# Side-chain swaps in an antibody against a DUF465 domain-containing protein

A lysine on a helical face of the target, a bacterial DUF465 domain-containing protein, lay where the heavy and light chains of the starting antibody Fv came together. The effects on binding described here were predictions, drawn from interface structures that were themselves computed rather than measured.

Target sequence: MESEIREKIIGELIASNFEYKRLHKEHGDLEEKITALDKQRHLSPEDERLRKELQKKKLSGKDMMEKMVSKQIAAR

Starting design: VH: QVQLVQSGAELKKPGASVKLSCKASGYTVTHYFMSWVKQATGQGLEWIGEIAFSVGAAYYNEKFKGRATLTADKSTSTAYMELRSLRSEDSAVYFCAREGAREPFDIWGTGTTVTVSS VL: DIQMTQSPSSLSASVGDRVTITCKASDHINGYLAWYQQKPGQAPRLLISGASTLQTGVPSRFSGSGTGKDYTLTISSLQPEDFATYYCQQDISNPLTFGGGTKVEIK

The predicted pose of the binder on its target:
Amino acid sequence: MESEIREKIIGELIASNFEYKRLHKEHGDLEEKITALDKQRHLSPEDERLRKELQKKKLSGKDMMEKMVSKQIAAR
Amino acid sequence: QVQLVQSGAELKKPGASVKLSCKASGYTVTHYFMSWVKQATGQGLEWIGEIAFSVGAAYYNEKFKGRATLTADKSTSTAYMELRSLRSEDSAVYFCAREGAREPFDIWGTGTTVTVSS
Amino acid sequence: DIQMTQSPSSLSASVGDRVTITCKASDHINGYLAWYQQKPGQAPRLLISGASTLQTGVPSRFSGSGTGKDYTLTISSLQPEDFATYYCQQDISNPLTFGGGTKVEIK
């Protein structure tokens, strides 16, 4: 299955590619921060702006990781 | 409150195996890696390896590859380290540590003492 | 593998002294360096990440600096509670590696 090949390639990238490993860890850090904000009953305008900024960074990092995975799959 | 609770002390004979646990609480485990670090009595710190909870992939210091096995159970938020073919030089305190991108090893477990004696 | 050479291995200093601990990497680590404090019977505590970023709750007398291969931890005015062993660690490449440690003793 394509998803099983994808998970294997992700594991390989984490092991062998420092930039991918760092992007993967940063994505987790960003998700944890967003989760913490989403637990607040009321977000200040400052916190709403922060949440938006964090989501933008998360999407950008995800796009970079997706390109690296696609490149690795193609190189197979 | 973020914490890592490690299993209790182990006394083993040479040639045996040990499996240590590290239970995480207070955060989403799939957002981080878990590292394992060895410290023999009066000695420095030595990285054993890491596991990504998100995909279950583990990566080892070559010194421990073949003897160490890292696993993780997302449903119980618990990481495990198994060390096989124990020798006296494996006597040490073994720590688990949360590994993030910007703050490596920001949360540590209290350590598990493993004593290997004949 | 990147080896981390830490010096000195031990030192004795008086309360109020400025203490400097150095850490040299065998290859460029581009600021991917952490400093830990460890007291007897305890787990290490992260003091500084990214060579110079002080962790929450760490006193401002601790500071880190450096670039490339050469990094420094400074305690500007040593306090009695700073008796500990200090470790540097690179986190740029696997295997992650630590310095040999610097034991700081208070005279």

That lysine, target Lys21, formed a salt bridge with heavy-chain Glu50 and a hydrogen bond with light-chain Asn94. The target's hydrophobic Ile14 and Phe18 lay to one side of it, and its acidic Asp29, Glu31 and Glu32 to the other. Residues were numbered sequentially along each chain, not by an antibody convention.

## 1. Heavy-chain Y32F

With heavy-chain Y32F, in CDR-H1, the predicted association with the target improved, and the swap was kept. The ring rested against target Glu32 with or without its hydroxyl, so the contacts did not explain the gain. Possibly the hydroxyl had been costly to shield from water.

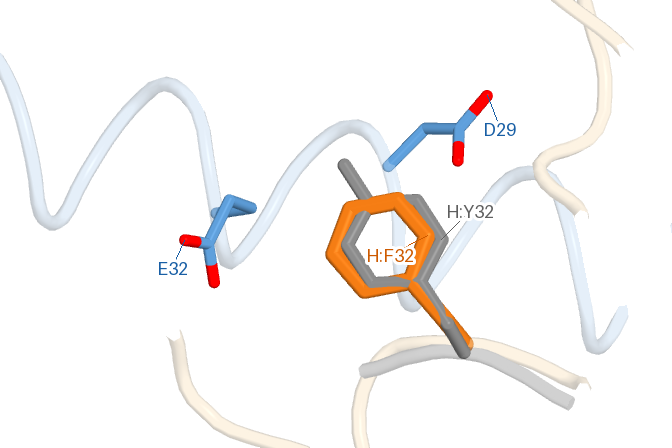
Heavy-chain Y32F near target Asp29 and Glu32, with the old side chain in gray, the new one in orange and target residues in blue. The close-ups each come from a single predicted structure, whose polar contacts are dashed; only those that persist from model to model count as bonds in the text.

## 2. Heavy-chain S54H

As far as predicted binding went, heavy-chain S54H was detrimental, and it was dropped. In CDR-H2, serine had grazed target Glu7 and His24, whereas histidine grazed only His24. Heavy-chain Tyr59 gained a hydrogen bond to the backbone of target Gly11 and packing against Ile14, while heavy-chain Ala57 lost contact with Gly11. Histidine may have added bulk without finding a useful partner.

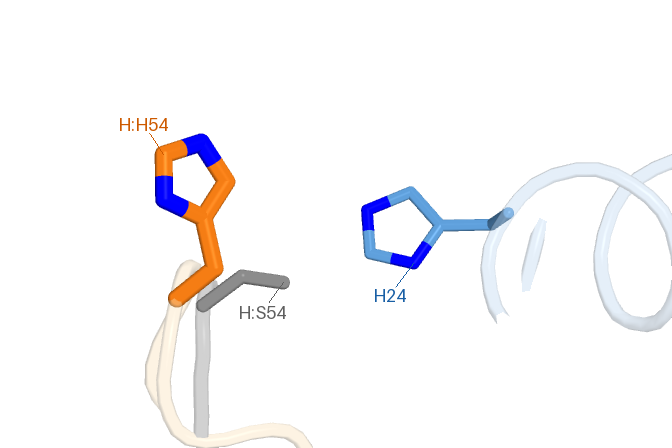
Heavy-chain S54H beside target His24.

## 3. Heavy-chain V55I

With heavy-chain V55I in place, the binder was predicted to outperform the best design so far by a wide margin, and the swap was carried forward. This CDR-H2 valine had lain against target Glu7 and Ile10, and isoleucine retained only Glu7. Heavy-chain Tyr59 and Ala57 changed contacts as in trial 2, so that shift alone could hardly explain the gain. Light-chain Tyr32 also settled against target Phe18, an aromatic pairing that suggested an indirect benefit.

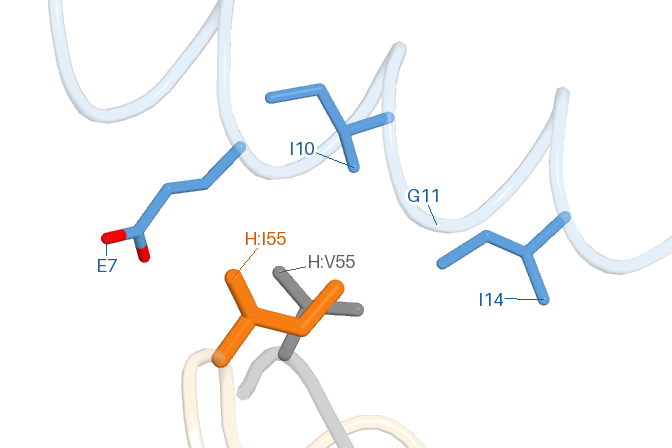
Heavy-chain V55I with target Glu7, Ile10, Gly11 and Ile14.

## 4. Heavy-chain F33L

If tested, heavy-chain F33L would be expected to come out far behind the best design so far, and it was rejected. The CDR-H1 phenylalanine had spanned target Ile14, Lys21, His24 and Lys25, but leucine reached only the lysines. Heavy-chain Tyr59 also lost its hold on target Gly11 and Ile14. New contacts, including a salt bridge from heavy-chain Glu99 to target Lys21, apparently could not replace a broad, flat ring lying across several helical turns.

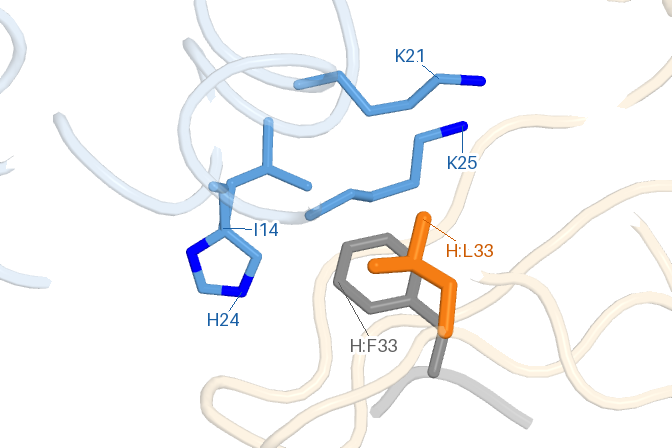
Heavy-chain F33L with target Ile14, Lys21, His24 and Lys25.

## 5. Heavy-chain S54H

Incorporating heavy-chain S54H, this time beside Ile55, reduced the predicted affinity, so serine stayed. Both residues merely brushed target His24, and light-chain Tyr32 gained a hydrogen bond to target Arg22. These contacts left the loss unexplained, although its recurrence suggested that histidine suited the position poorly.

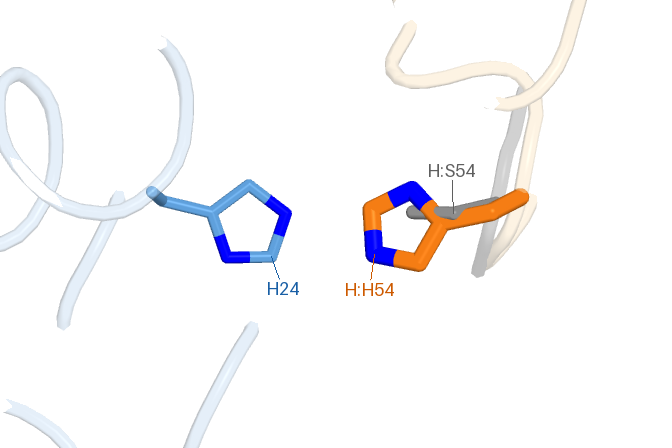
Heavy-chain S54H and target His24.

## 6. Heavy-chain Y59L

When heavy-chain Y59L was tried, modelled binding dropped, and the swap was discarded. From CDR-H2, tyrosine had hydrogen-bonded to the backbone of target Gly11 and covered Ile14 and Ala15. Leucine kept only Ala15. Heavy-chain Ile55 picked up target Ile14, but light-chain Tyr32 parted from target Phe18. Glycine leaves a helix backbone accessible, which probably suited a ring tipped with a hydroxyl.

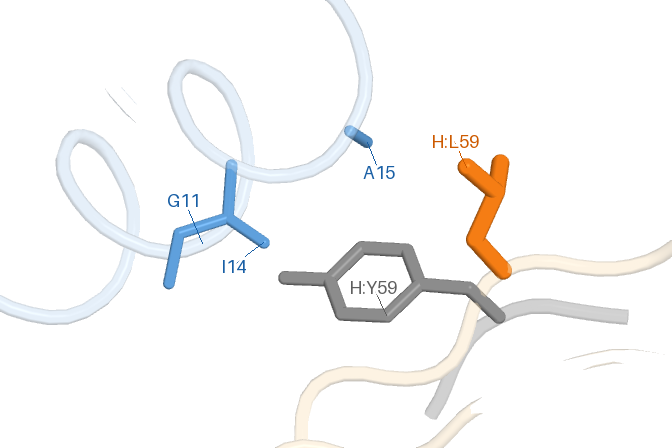
Heavy-chain Y59L with target Gly11, Ile14 and Ala15.

## 7. Heavy-chain H31Y

With heavy-chain H31Y, the computed association deteriorated, and histidine was retained. Either ring at this CDR-H1 position lay against target Gly28, Glu31 and Glu32, but only histidine hydrogen-bonded to Glu32. Heavy-chain Thr28 gained a bond to that glutamate, seemingly without making up the difference. The compact donor was probably better placed for this acidic patch.

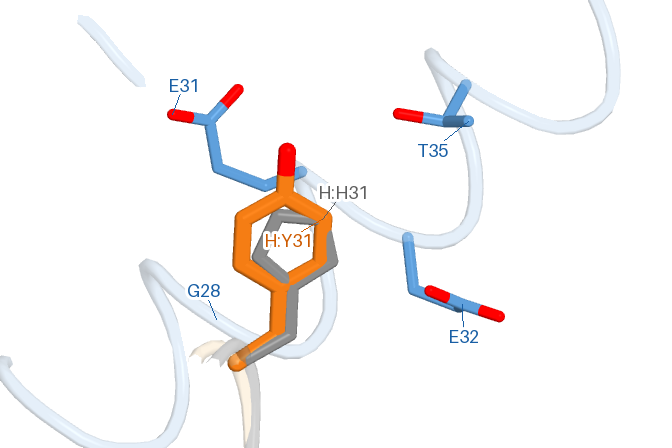
Heavy-chain H31Y with target Gly28, Glu31, Glu32 and Thr35.

## 8. Heavy-chain G26E

For predicted binding, heavy-chain G26E was about neutral, and it was not adopted. Glycine and glutamate alike made only glancing contact with target Glu32. At this edge of CDR-H1, the added charge could presumably point into solvent, away from the target's acids.

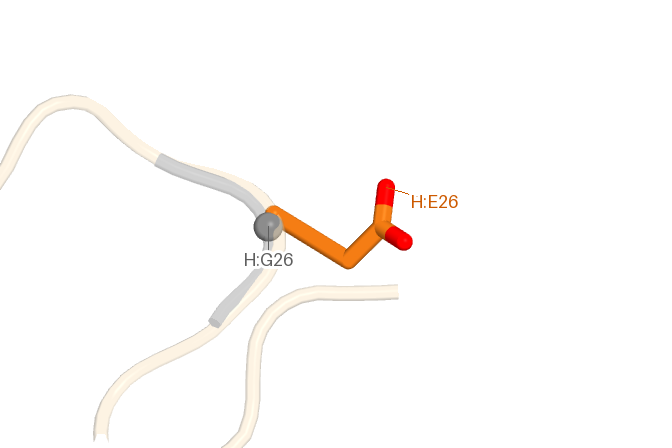
Heavy-chain G26E, with no target residue near enough to be drawn.

## 9. Heavy-chain S54T and light-chain Y32M

With heavy-chain S54T and light-chain Y32M in place, the binder was predicted to fall far short of the best design so far, and neither was kept. Threonine packed against and hydrogen-bonded to target His24, which serine had only skimmed. In CDR-L1, methionine preserved tyrosine's contact with target Arg22 but lost Phe18. Losing the aromatic pairing was a plausible cause, although neither swap was tried alone.

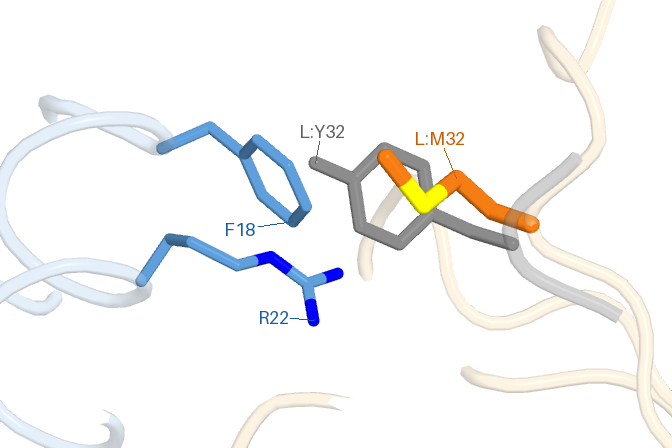
Light-chain Y32M with target Phe18 and Arg22.

## 10. Heavy-chain Y27V

Heavy-chain Y27V was expected to come out far behind the best design so far and was set aside. Valine pressed against target Glu32, which tyrosine had scarcely reached, and heavy-chain Arg98 gained a salt bridge to it. However, heavy-chain Thr28 and His31 lost their hydrogen bonds to that glutamate, and His31 also left target Glu31. The large ring may have supported CDR-H1 in the shape those bonds required.

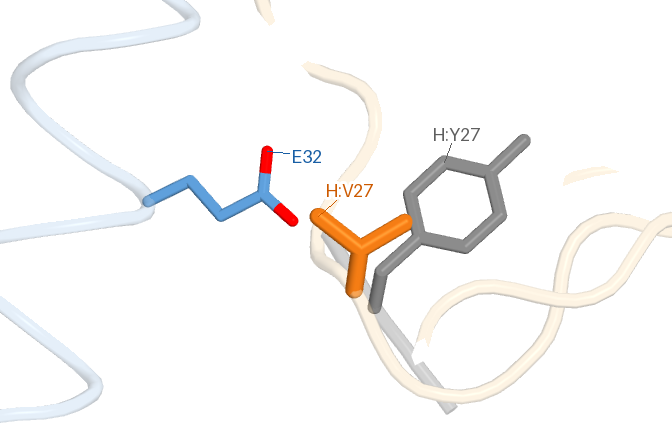
Heavy-chain Y27V near target Glu32.

## 11. Heavy-chain H31Y and F32R

Incorporating heavy-chain H31Y and F32R together lowered the computed affinity, and both were dropped. Tyrosine left histidine's site on target Gly28, Glu31 and Glu32 for His24, His27 and a hydrogen bond to Lys62. Where phenylalanine had simply leaned on target Glu32, arginine formed salt bridges with Asp29 and Glu32 and bonded to the Gly28 backbone.

Against these gains, heavy-chain Thr28 and Arg102 lost their backbone hydrogen bonds to the target, and heavy-chain Glu103 came near the like-charged target Asp29. The rearrangement may have cost more than the charge pairing returned, but since H31Y had fared worse alone, arginine's own effect remained uncertain.

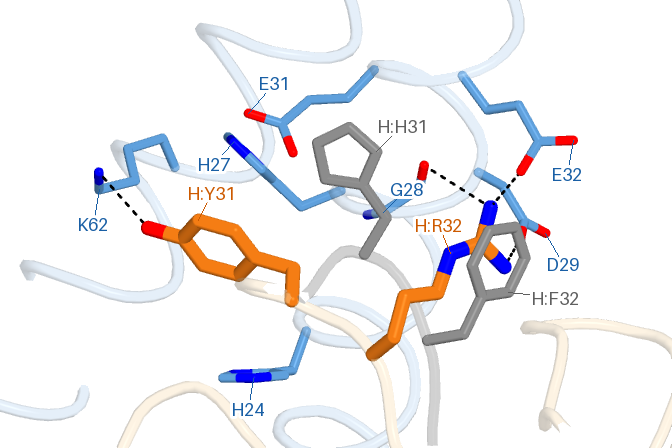
Heavy-chain H31Y and F32R with target His24, His27, Gly28, Asp29, Glu31, Glu32 and Lys62.

## 12. Heavy-chain R98S

When heavy-chain R98S was tried, modelled binding fell sharply, so arginine stayed. At the base of CDR-H3, it had only brushed target Glu32. The serine variant could not be placed reliably on the target, leaving its contacts unknown. Arginine may have braced the loop or offset nearby negative charge.

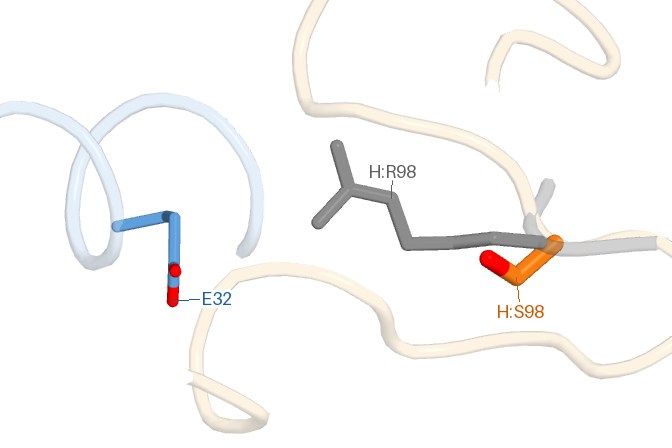
Heavy-chain R98S laid onto the earlier design's pose, near target Glu32.

## 13. Heavy-chain Y27A

With heavy-chain Y27A, the predicted association deteriorated greatly, and the swap was rejected. Tyrosine had made only marginal contact with target Glu32, yet with alanine no dependable arrangement of the complex emerged. Together with the valine result, this pointed to a structural role for the ring in CDR-H1.

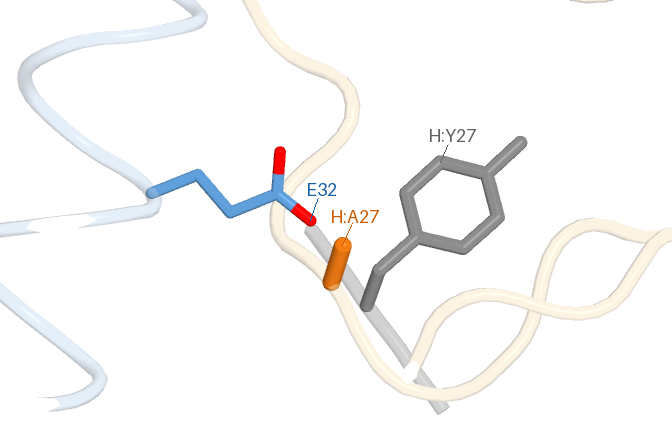
Heavy-chain Y27A near target Glu32.

## 14. Heavy-chain F33I

As far as computed binding went, heavy-chain F33I was strongly detrimental, and phenylalanine remained. The variant's position on the target was too uncertain to show what became of the contacts with target Ile14, Lys21, His24 and Lys25. As with leucine, hydrophobicity without the aromatic shape appeared insufficient.

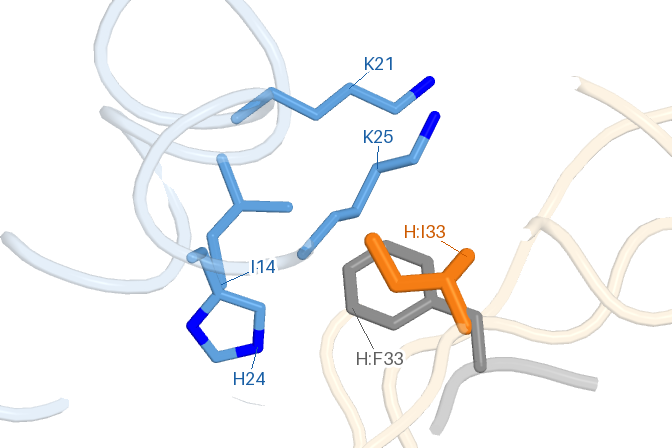
Heavy-chain F33I with target Ile14, Lys21, His24 and Lys25.

## 15. Heavy-chain A52V and light-chain N30D

With heavy-chain A52V and light-chain N30D in place, the binder was predicted to outperform the best design so far, and both were kept. In CDR-H2, alanine had made no lasting contact, whereas valine reached target Ile14. Neither asparagine nor aspartate in CDR-L1 engaged the target consistently. Added hydrophobic packing was the visible explanation, but the paired swaps could not be credited separately.

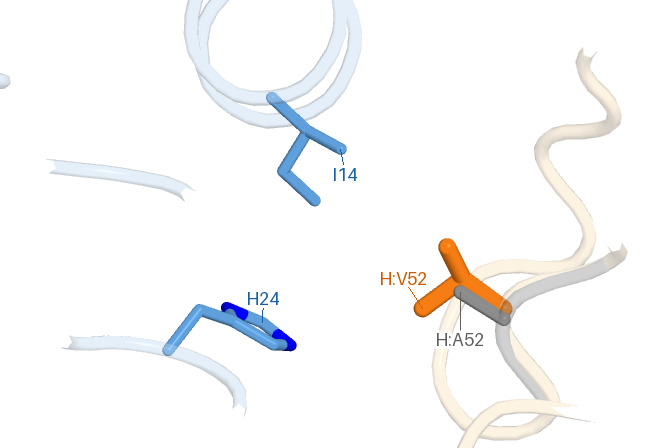
Heavy-chain A52V with target Ile14 and His24.

## The resulting design and the target's preferences

The best design overall came from trial 15 and carried heavy-chain Y32F, A52V and V55I with light-chain N30D. It was predicted to bind far better than the start, through a confidently modelled interface.

Final design: VH: QVQLVQSGAELKKPGASVKLSCKASGYTVTHFFMSWVKQATGQGLEWIGEIVFSIGAAYYNEKFKGRATLTADKSTSTAYMELRSLRSEDSAVYFCAREGAREPFDIWGTGTTVTVSS VL: DIQMTQSPSSLSASVGDRVTITCKASDHIDGYLAWYQQKPGQAPRLLISGASTLQTGVPSRFSGSGTGKDYTLTISSLQPEDFATYYCQQDISNPLTFGGGTKVEIK

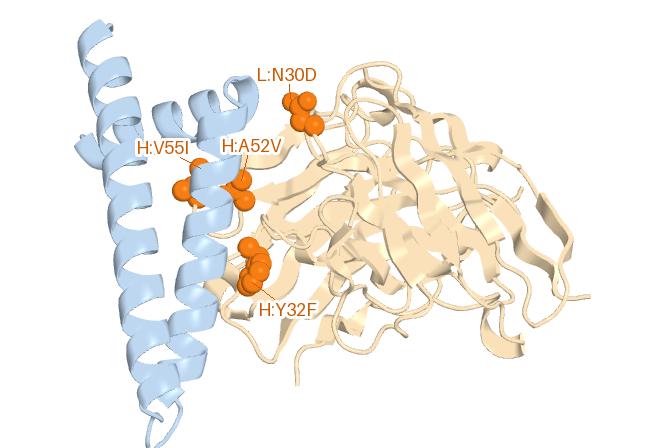
The whole final complex, with the target in pale blue, the binder in pale orange and side chains that differ from the start as orange spheres.

The predictions favored aromatic rings along the helical face: heavy-chain Phe33 across target Ile14, Lys21, His24 and Lys25, heavy-chain Tyr59 at target Gly11, and probably light-chain Tyr32 on target Phe18. They also favored isoleucine at heavy-chain position 55 and, in company with light-chain Asp30, valine at heavy-chain position 52. Around target Glu32, they preferred a compact hydrogen-bond donor, heavy-chain His31, beside the nonpolar Phe32. Heavy-chain Glu50 and Glu99 paired with target Lys21 and Lys25, respectively, although neither was varied.

In the heavy chain, the predictions disfavored aliphatic replacements for Phe33 or Tyr59, histidine at position 54 and tyrosine at position 31. They also strongly disfavored shrinking heavy-chain Tyr27 or Arg98, which hardly met the target but may have held the contacting loops in shape.